# Substitutions in a minibinder against a DUF6966 protein

The target was a DUF6966 domain-containing protein from Enterobacterales, possibly represented by a single domain: MKTKIQKLLFSIQLLLLENEQQEWAKRFELFSKQLDVDYKKTLLEIKGIFAGAGSFNDLVLHKKGEMLKSENNELNMLQDKLYDVLKEEILKIKIQ

The starting design was a 63-residue minibinder: MERISVEEAARRLLELARRQPRYAGNYRHLLSLVRRTDDPADARFYLEKALRSVRRHAEFDAL

This is the structural model for those sequences.
Amino acid sequence: MKTKIQKLLFSIQLLLLENEQQEWAKRFELFSKQLDVDYKKTLLEIKGIFAGAGSFNDLVLHKKGEMLKSENNELNMLQDKLYDVLKEEILKIKIQ
Amino acid sequence: MERISVEEAARRLLELARRQPRYAGNYRHLLSLVRRTDDPADARFYLEKALRSVRRHAEFDAL
């Protein structure tokens, strides 16, 4: 499961870099490395980016003031996948 | 998504911020994007993104 999550974080990082979101991309690179150090703590930290103003969950990609189409559709899909994996993993860890 | 005006999308986002004050910042951010566009299709996208977040926020708070 950890490697599957890290591959998903990498896909998100690449999309973010391609769309000028360097600060978010650095966050996702760090999350991926931290999963090797403290798996449970890192899952909870990634969960935390889904809330608050300017959070990952409300990120919309624009270029020159225009909302991008395919890039935002891909971002939505990756957000959904990350949400589902995080929910499932956090529940498993709490039950164990 | 139903066809809504830019103004109706803004109104619904304000309502979401009142209903879920813990996440009002998320909805106000999307509201700021709605207020910058004249295109109803963009406004629908921003509202739909907010609506997807409502469920996720509730489920994550339960973890």

The site combined a target loop, running from Ala51 to His62, with a helical face bearing Asn76, Gln79, Asp80, Tyr83 and Lys87. The binder's second helix lay along the loop, placing Asn26 and His29 by target Asp58. Its third helix spanned both regions: binder Lys49 linked the loop to the helical face, and binder Phe60 rested among target Lys47, Phe50, Tyr83 and Lys87.

Nothing was measured in the laboratory; every structure and outcome was computed. Each step was applied to the best design so far, termed the baseline, and compared with it.

## Step 1: Glu59 to Arg

Binder Glu59 was changed to Arg, and the predicted outcome was a decline in binding. On the third helix, the glutamate had packed against and hydrogen-bonded to target Tyr83, and formed a salt bridge with target Lys87. Arginine may have been repelled by that lysine, but the variant could not be placed reliably, so its contacts were unknown. The starting design remained the baseline.

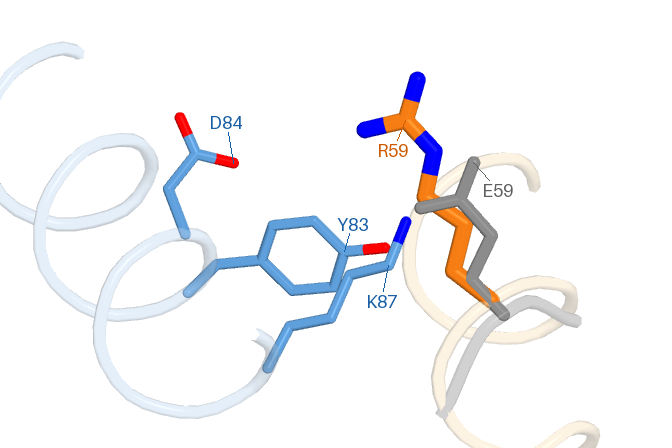
Binder Glu59 to Arg, with the old side chain in gray, the new one in orange, and target Tyr83, Asp84 and Lys87 in blue. These views use one predicted model apiece and draw its polar contacts as dashes; the text goes by what most predictions agree on, which may be fewer bonds.

## Step 2: Leu30 to Pro, Asp42 to Arg, Lys49 to Glu and Ser53 to Thr

When Leu30 to Pro, Asp42 to Arg, Lys49 to Glu and Ser53 to Thr went ahead, the baseline remained by far the better predicted binder. The original residues had contacted target Asn57 through Val60, Met67, Asn76 and Gln79, whereas the variant had no dependable binding mode. Proline could have disrupted the second helix, and charge reversal at binder position 49 could have removed a hydrogen-bond donor, but these causes were not separated.

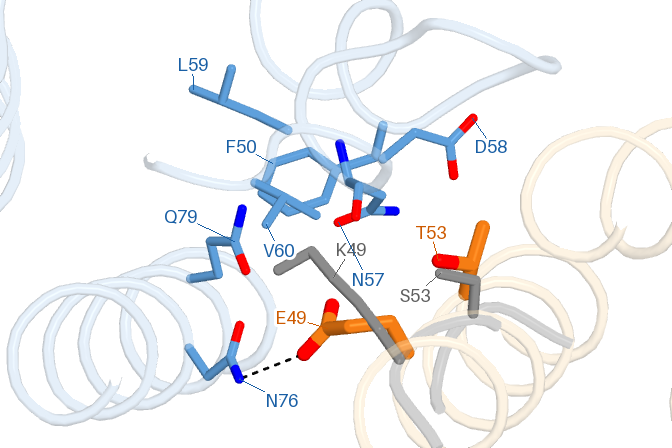
Binder Lys49 to Glu and Ser53 to Thr, with target Asn57, Leu59, Asn76 and Gln79.

## Step 3: Glu59 to Gly

With Glu59 to Gly, predicted binding came out stronger than for the baseline, and the substitution was carried forward. Glycine only grazed target Tyr83 and Lys87, and the backbone of binder Phe60 lost its hydrogen bond to target Lys47. However, binder Arg55, one helical turn away, gained a salt bridge to target Asp80 and packing against Tyr83. Removing the side chain may have freed Arg55 to engage, which a bulky, like-charged arginine at position 59 would not necessarily have allowed.

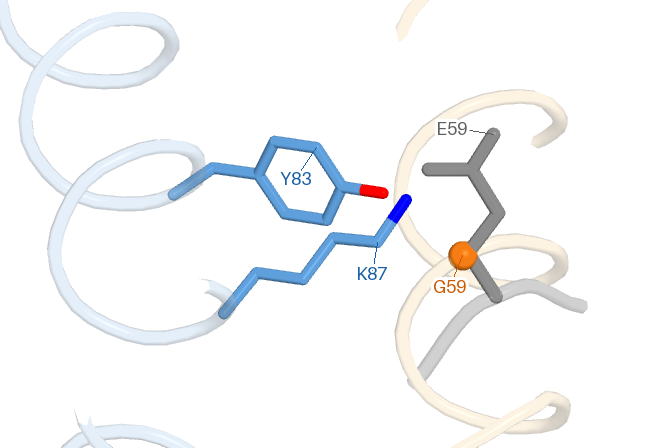
Binder Glu59 to Gly, with target Tyr83 and Lys87.

## Step 4: His29 to Asn and Ser53 to Gln

The pair His29 to Asn and Ser53 to Gln registered a predicted improvement on the baseline, and both were kept. On the second helix, Asn29 hydrogen-bonded to target Asp58, where histidine had only packed. On the third, Ser53 had by now been scarcely touching target Asn57, while the longer glutamine packed against it and bonded to its backbone. These polar contacts apparently outweighed those lost between binder Leu30 and target Asp58, and between binder Leu33 and Tyr46 and target His62. Neither substitution could be credited alone.

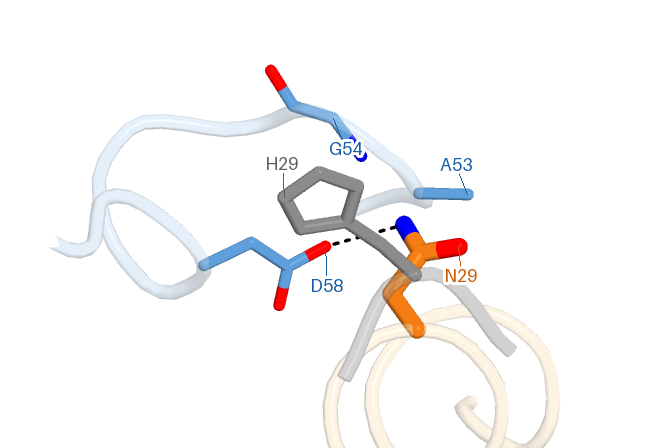
Binder His29 to Asn, with target Ala53, Gly54 and Asp58.

## Step 5: Arg55 to Asp and Phe60 to Ile

The binder received Arg55 to Asp and Phe60 to Ile, and computed binding declined. Arg55 had formed salt bridges with target Asp80 and Asp84; aspartate, sharing their charge, held no stable contact. Ile60 still met target Phe50 and Tyr83 and added a backbone hydrogen bond to the latter, but lacked the ring's reach to Lys47, Leu86 and Lys87. Either loss could have explained the result, and the pair was discarded.

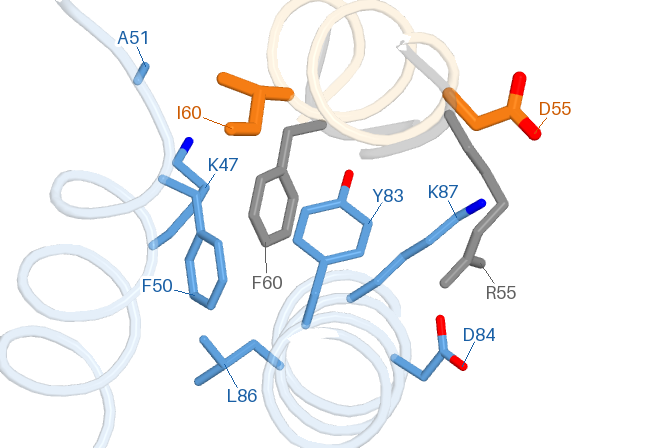
Binder Phe60 to Ile and Arg55 to Asp, with target Lys47, Phe50, Tyr83, Asp84, Leu86 and Lys87.

## Step 6: Asn26 to Tyr, Leu33 to Ile, Phe45 to His and Gln53 to Asn

Once Asn26 to Tyr, Leu33 to Ile, Phe45 to His and Gln53 to Asn were applied, the baseline was predicted to be much the better binder. Binder Asn26 and Gln53 had hydrogen-bonded to the target loop, while Leu33 had rested on target Val60 and Phe45 on target Met67 and Asn72. No trustworthy arrangement emerged for the variant, so crowding by tyrosine and a shortened reach at position 53 remained conjectures.

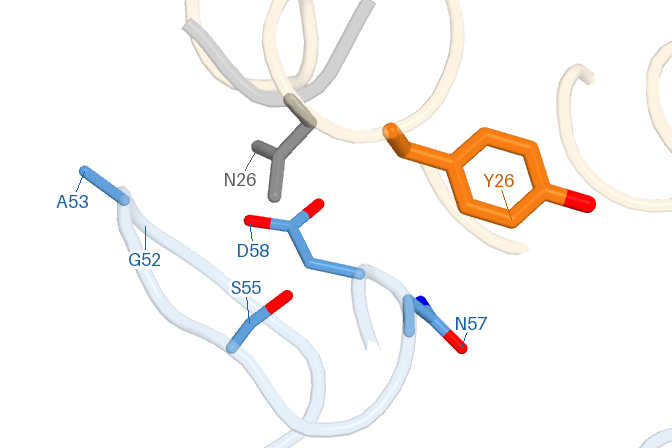
Binder Asn26 to Tyr, with target Gly52, Ser55, Asn57 and Asp58.

## Step 7: Gln53 to Val

With Gln53 to Val, modelled binding was weaker than for the baseline, so glutamine stayed. Valine still packed against target Asn57, but its nonpolar side chain could not bond to that residue's backbone. Binder Leu30 regained contact with target Asp58, as did binder Leu33 and Tyr46 with target His62. In this background, those gains seemed insufficient to replace the hydrogen bond.

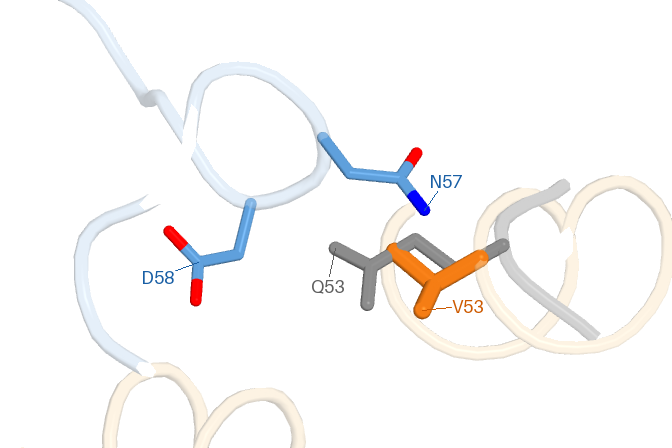
Binder Gln53 to Val, with target Asn57 and Asp58.

## Step 8: Asn26 to Thr and Phe60 to Glu

Asn26 to Thr together with Phe60 to Glu marked a large predicted regression from the baseline. The variant's placement was too uncertain to yield contacts. Threonine may have been too short to reproduce asparagine's hydrogen bonds to target Gly52 and Asp58, and glutamate would have brought a charge to the largely nonpolar surface around target Phe50 and Leu86.

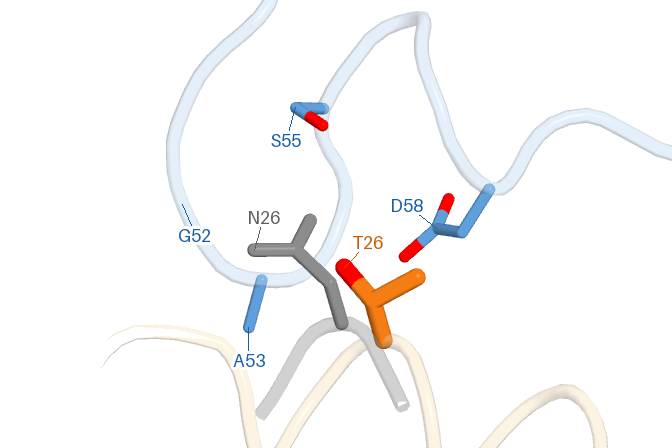
Binder Asn26 to Thr, with target Gly52, Ala53, Ser55 and Asp58.

## Step 9: Leu14 to Glu

Binder Leu14 was changed to Glu, with essentially no change in predicted binding. This first-helix position made no persistent target contact with either side chain, which probably explained its tolerance. Binder Leu33 gained packing against target His62 without evident benefit, and the substitution was not retained.

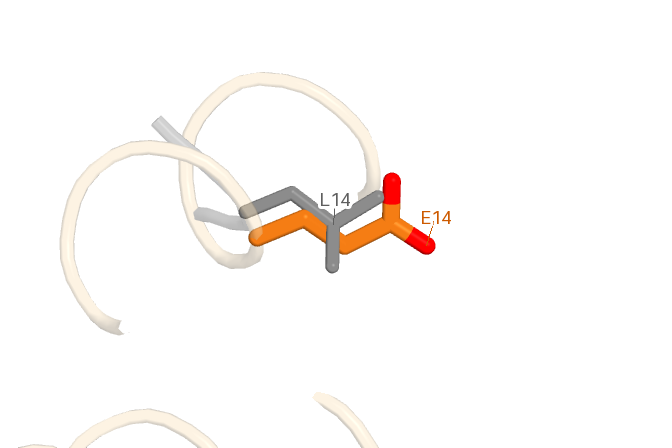
Binder Leu14 to Glu, with no target residue near enough to be drawn.

## Step 10: Lys49 to Tyr

When Lys49 to Tyr went ahead, the baseline remained the far stronger binder in the prediction. Lysine had hydrogen-bonded to the backbone of target Leu59 and to Asn76 and Gln79. Tyrosine preserved the bonds to Leu59 and Gln79 but merely packed against Asn76. Elsewhere, binder Asn26 lost its bond to target Asp58, and binder Arg56 left target Phe50. Despite added packing, the rigid, neutral ring appeared a poor replacement for a flexible, charged donor.

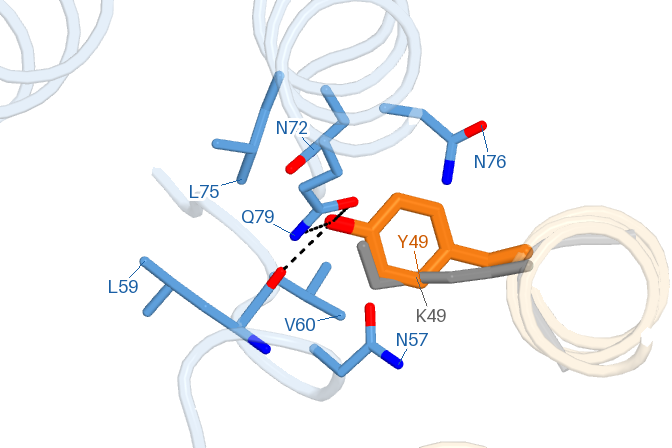
Binder Lys49 to Tyr, with target Leu59, Val60, Asn76 and Gln79.

## Step 11: Asn29 to Tyr and Lys49 to Asp

With Asn29 to Tyr and Lys49 to Asp, computed binding came out far weaker than for the baseline. Binder Tyr29 replaced the hydrogen bond to target Asp58 with packing, while the short, acidic Asp49 only brushed target Asn57, Asn76 and Gln79. The loss of lysine's hydrogen bonds was a plausible cause, although the change at position 29 may also have contributed.

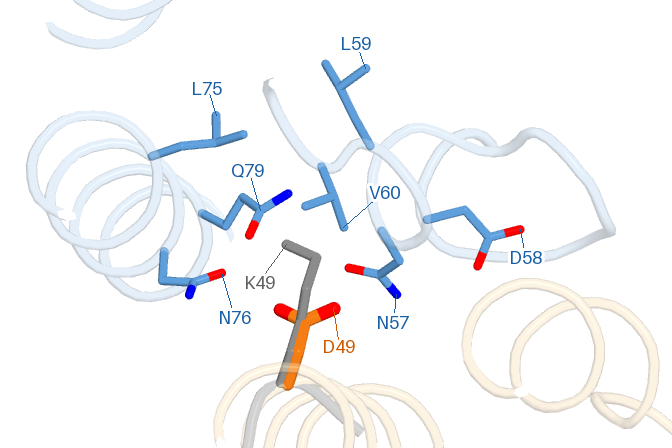
Binder Lys49 to Asp, with target Asn57, Leu59, Asn76 and Gln79.

## Step 12: Gln53 to His

Gln53 to His registered a steep predicted regression from the baseline. Like valine, histidine packed against target Asn57 without bonding to its backbone. In addition, neighbouring binder His57 lost its hydrogen bonds to target Asn57 and the backbone of target Phe50. The ring may therefore have disturbed the next helical turn, which would account for a heavier penalty than valine incurred.

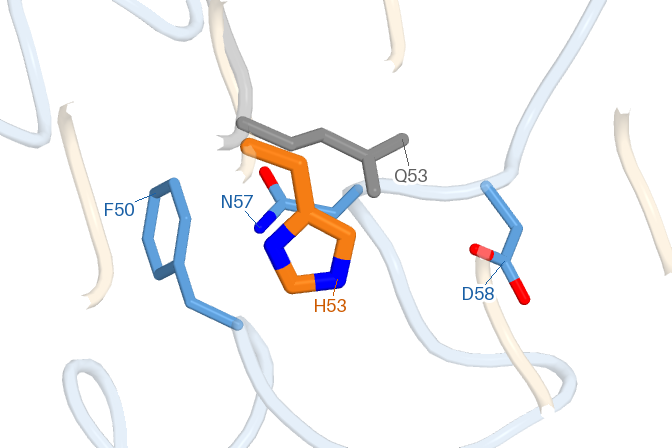
Binder Gln53 to His, with target Phe50, Asn57 and Asp58.

## Step 13: Tyr46 to Arg and Lys49 to Ala

The substitutions Tyr46 to Arg and Lys49 to Ala were made, and predicted binding fell sharply. Binder Tyr46 had covered target Val60 and Met67, a nonpolar patch probably less suited to arginine, and alanine could supply none of lysine's side-chain hydrogen bonds. The complex was not modelled with confidence, so both explanations rested on the old contacts alone.

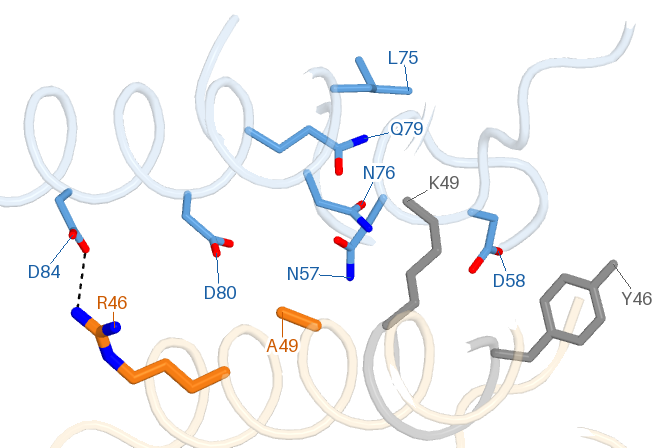
Binder Lys49 to Ala and Tyr46 to Arg, with target Asn57, Asp58, Asn76, Gln79 and Asp80.

## Step 14: Asp42 to Phe and Arg55 to Lys

After Asp42 to Phe and Arg55 to Lys were introduced, the baseline was still expected to bind better. Binder position 42 lay against target Met67 with either side chain. Lys55, however, lost arginine's salt bridges to target Asp80 and Asp84 and hardly reached Tyr83. This suggested that arginine's broad, flat guanidinium group mattered beyond its charge, although that substitution was not tested alone.

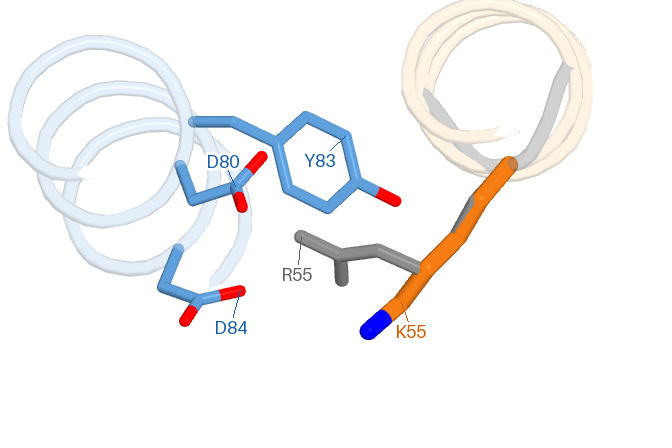
Binder Arg55 to Lys, with target Asp80, Tyr83 and Asp84.

## Step 15: Asn26 to Val

With Asn26 to Val, predicted binding was much weaker than for the baseline. Valine kept the packing against target Gly52 but lost the hydrogen bonds to its backbone and to target Asp58. Farther away, binder Asp42 left target Met67, and binder Arg55 disengaged from target Tyr83 and Asp84. A suitably placed polar group at position 26 may thus have helped to seat the whole binder.

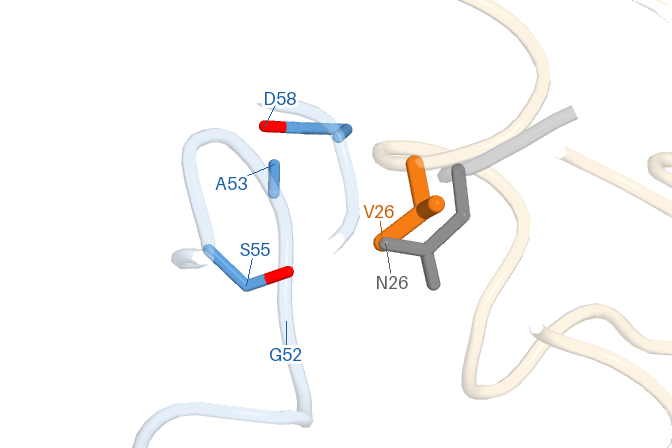
Binder Asn26 to Val, with target Gly52, Ala53, Ser55 and Asp58.

## Step 16: Arg19 to Ala, Asn26 to Glu, Gln53 to Val and His57 to Asn

The combination of Arg19 to Ala, Asn26 to Glu, Gln53 to Val and His57 to Asn gave a predicted improvement on the baseline and was adopted. Binder position 19, on the first helix, had no lasting target contact before or after. Glu26 maintained the packing and backbone hydrogen bond at target Gly52, and bonded to target Asn57 instead of Asp58. Binder Asn57 kept histidine's bond to target Asn57, though not that to the backbone of target Phe50.

Val53 again offered only packing, but binder Arg56 now bonded to the backbone of target Asn57, perhaps compensating for the loss that accompanied valine alone. Binder Leu33 and Tyr46 also re-engaged target His62. The gain could not be assigned to any single substitution.

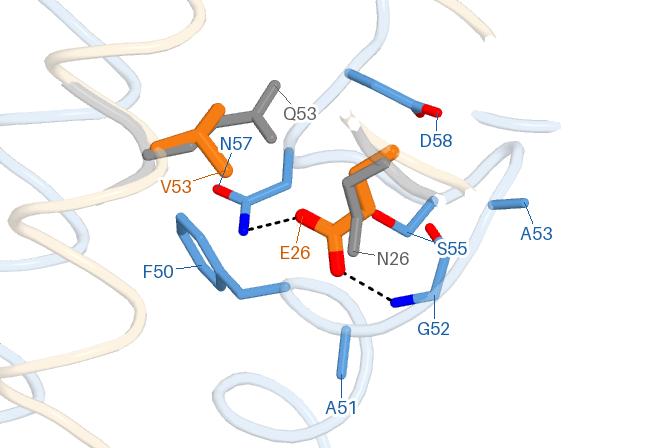
Binder Asn26 to Glu and Gln53 to Val, with target Phe50, Gly52, Asn57 and Asp58.

## The resulting design and the target's preferences

The best design overall came from step 16: MERISVEEAARRLLELARAQPRYAGEYRNLLSLVRRTDDPADARFYLEKALRVVRRNAGFDAL

It carried Arg19 to Ala, Asn26 to Glu, His29 to Asn, Ser53 to Val, His57 to Asn and Glu59 to Gly. Its interface was modelled confidently, and it was predicted to bind far better than the starting design.

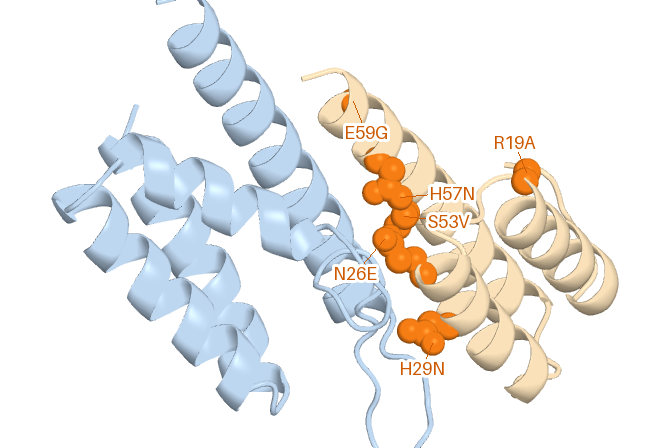
The whole final complex, with the target in pale blue, the binder in pale orange and side chains differing from the start as orange spheres.

Along the target loop, the predictions favored well-placed hydrogen-bonding groups: Asn or Glu at binder position 26, Asn at 29, and His or Asn at 57. The better designs also bonded to the backbone of target Asn57, through binder Gln53 or, when Val53 arrived with other substitutions, through binder Arg56.

On the binder's third helix, they favored Lys49 joining the target's loop and helix, Arg55 facing target Asp80 and Asp84, and glycine at 59 over either charged residue tried. Aromatic Tyr46 and Phe60 covered nonpolar patches toward opposite ends of the site, although the evidence for them and for Arg55 came from combined substitutions.

The clearest changes to avoid, each strongly disfavored on its own, were Val at 26, Tyr at 49 and His at 53. Each exchanged hydrogen bonding for packing, suggesting that predicted binding to this target depended on keeping its polar groups paired.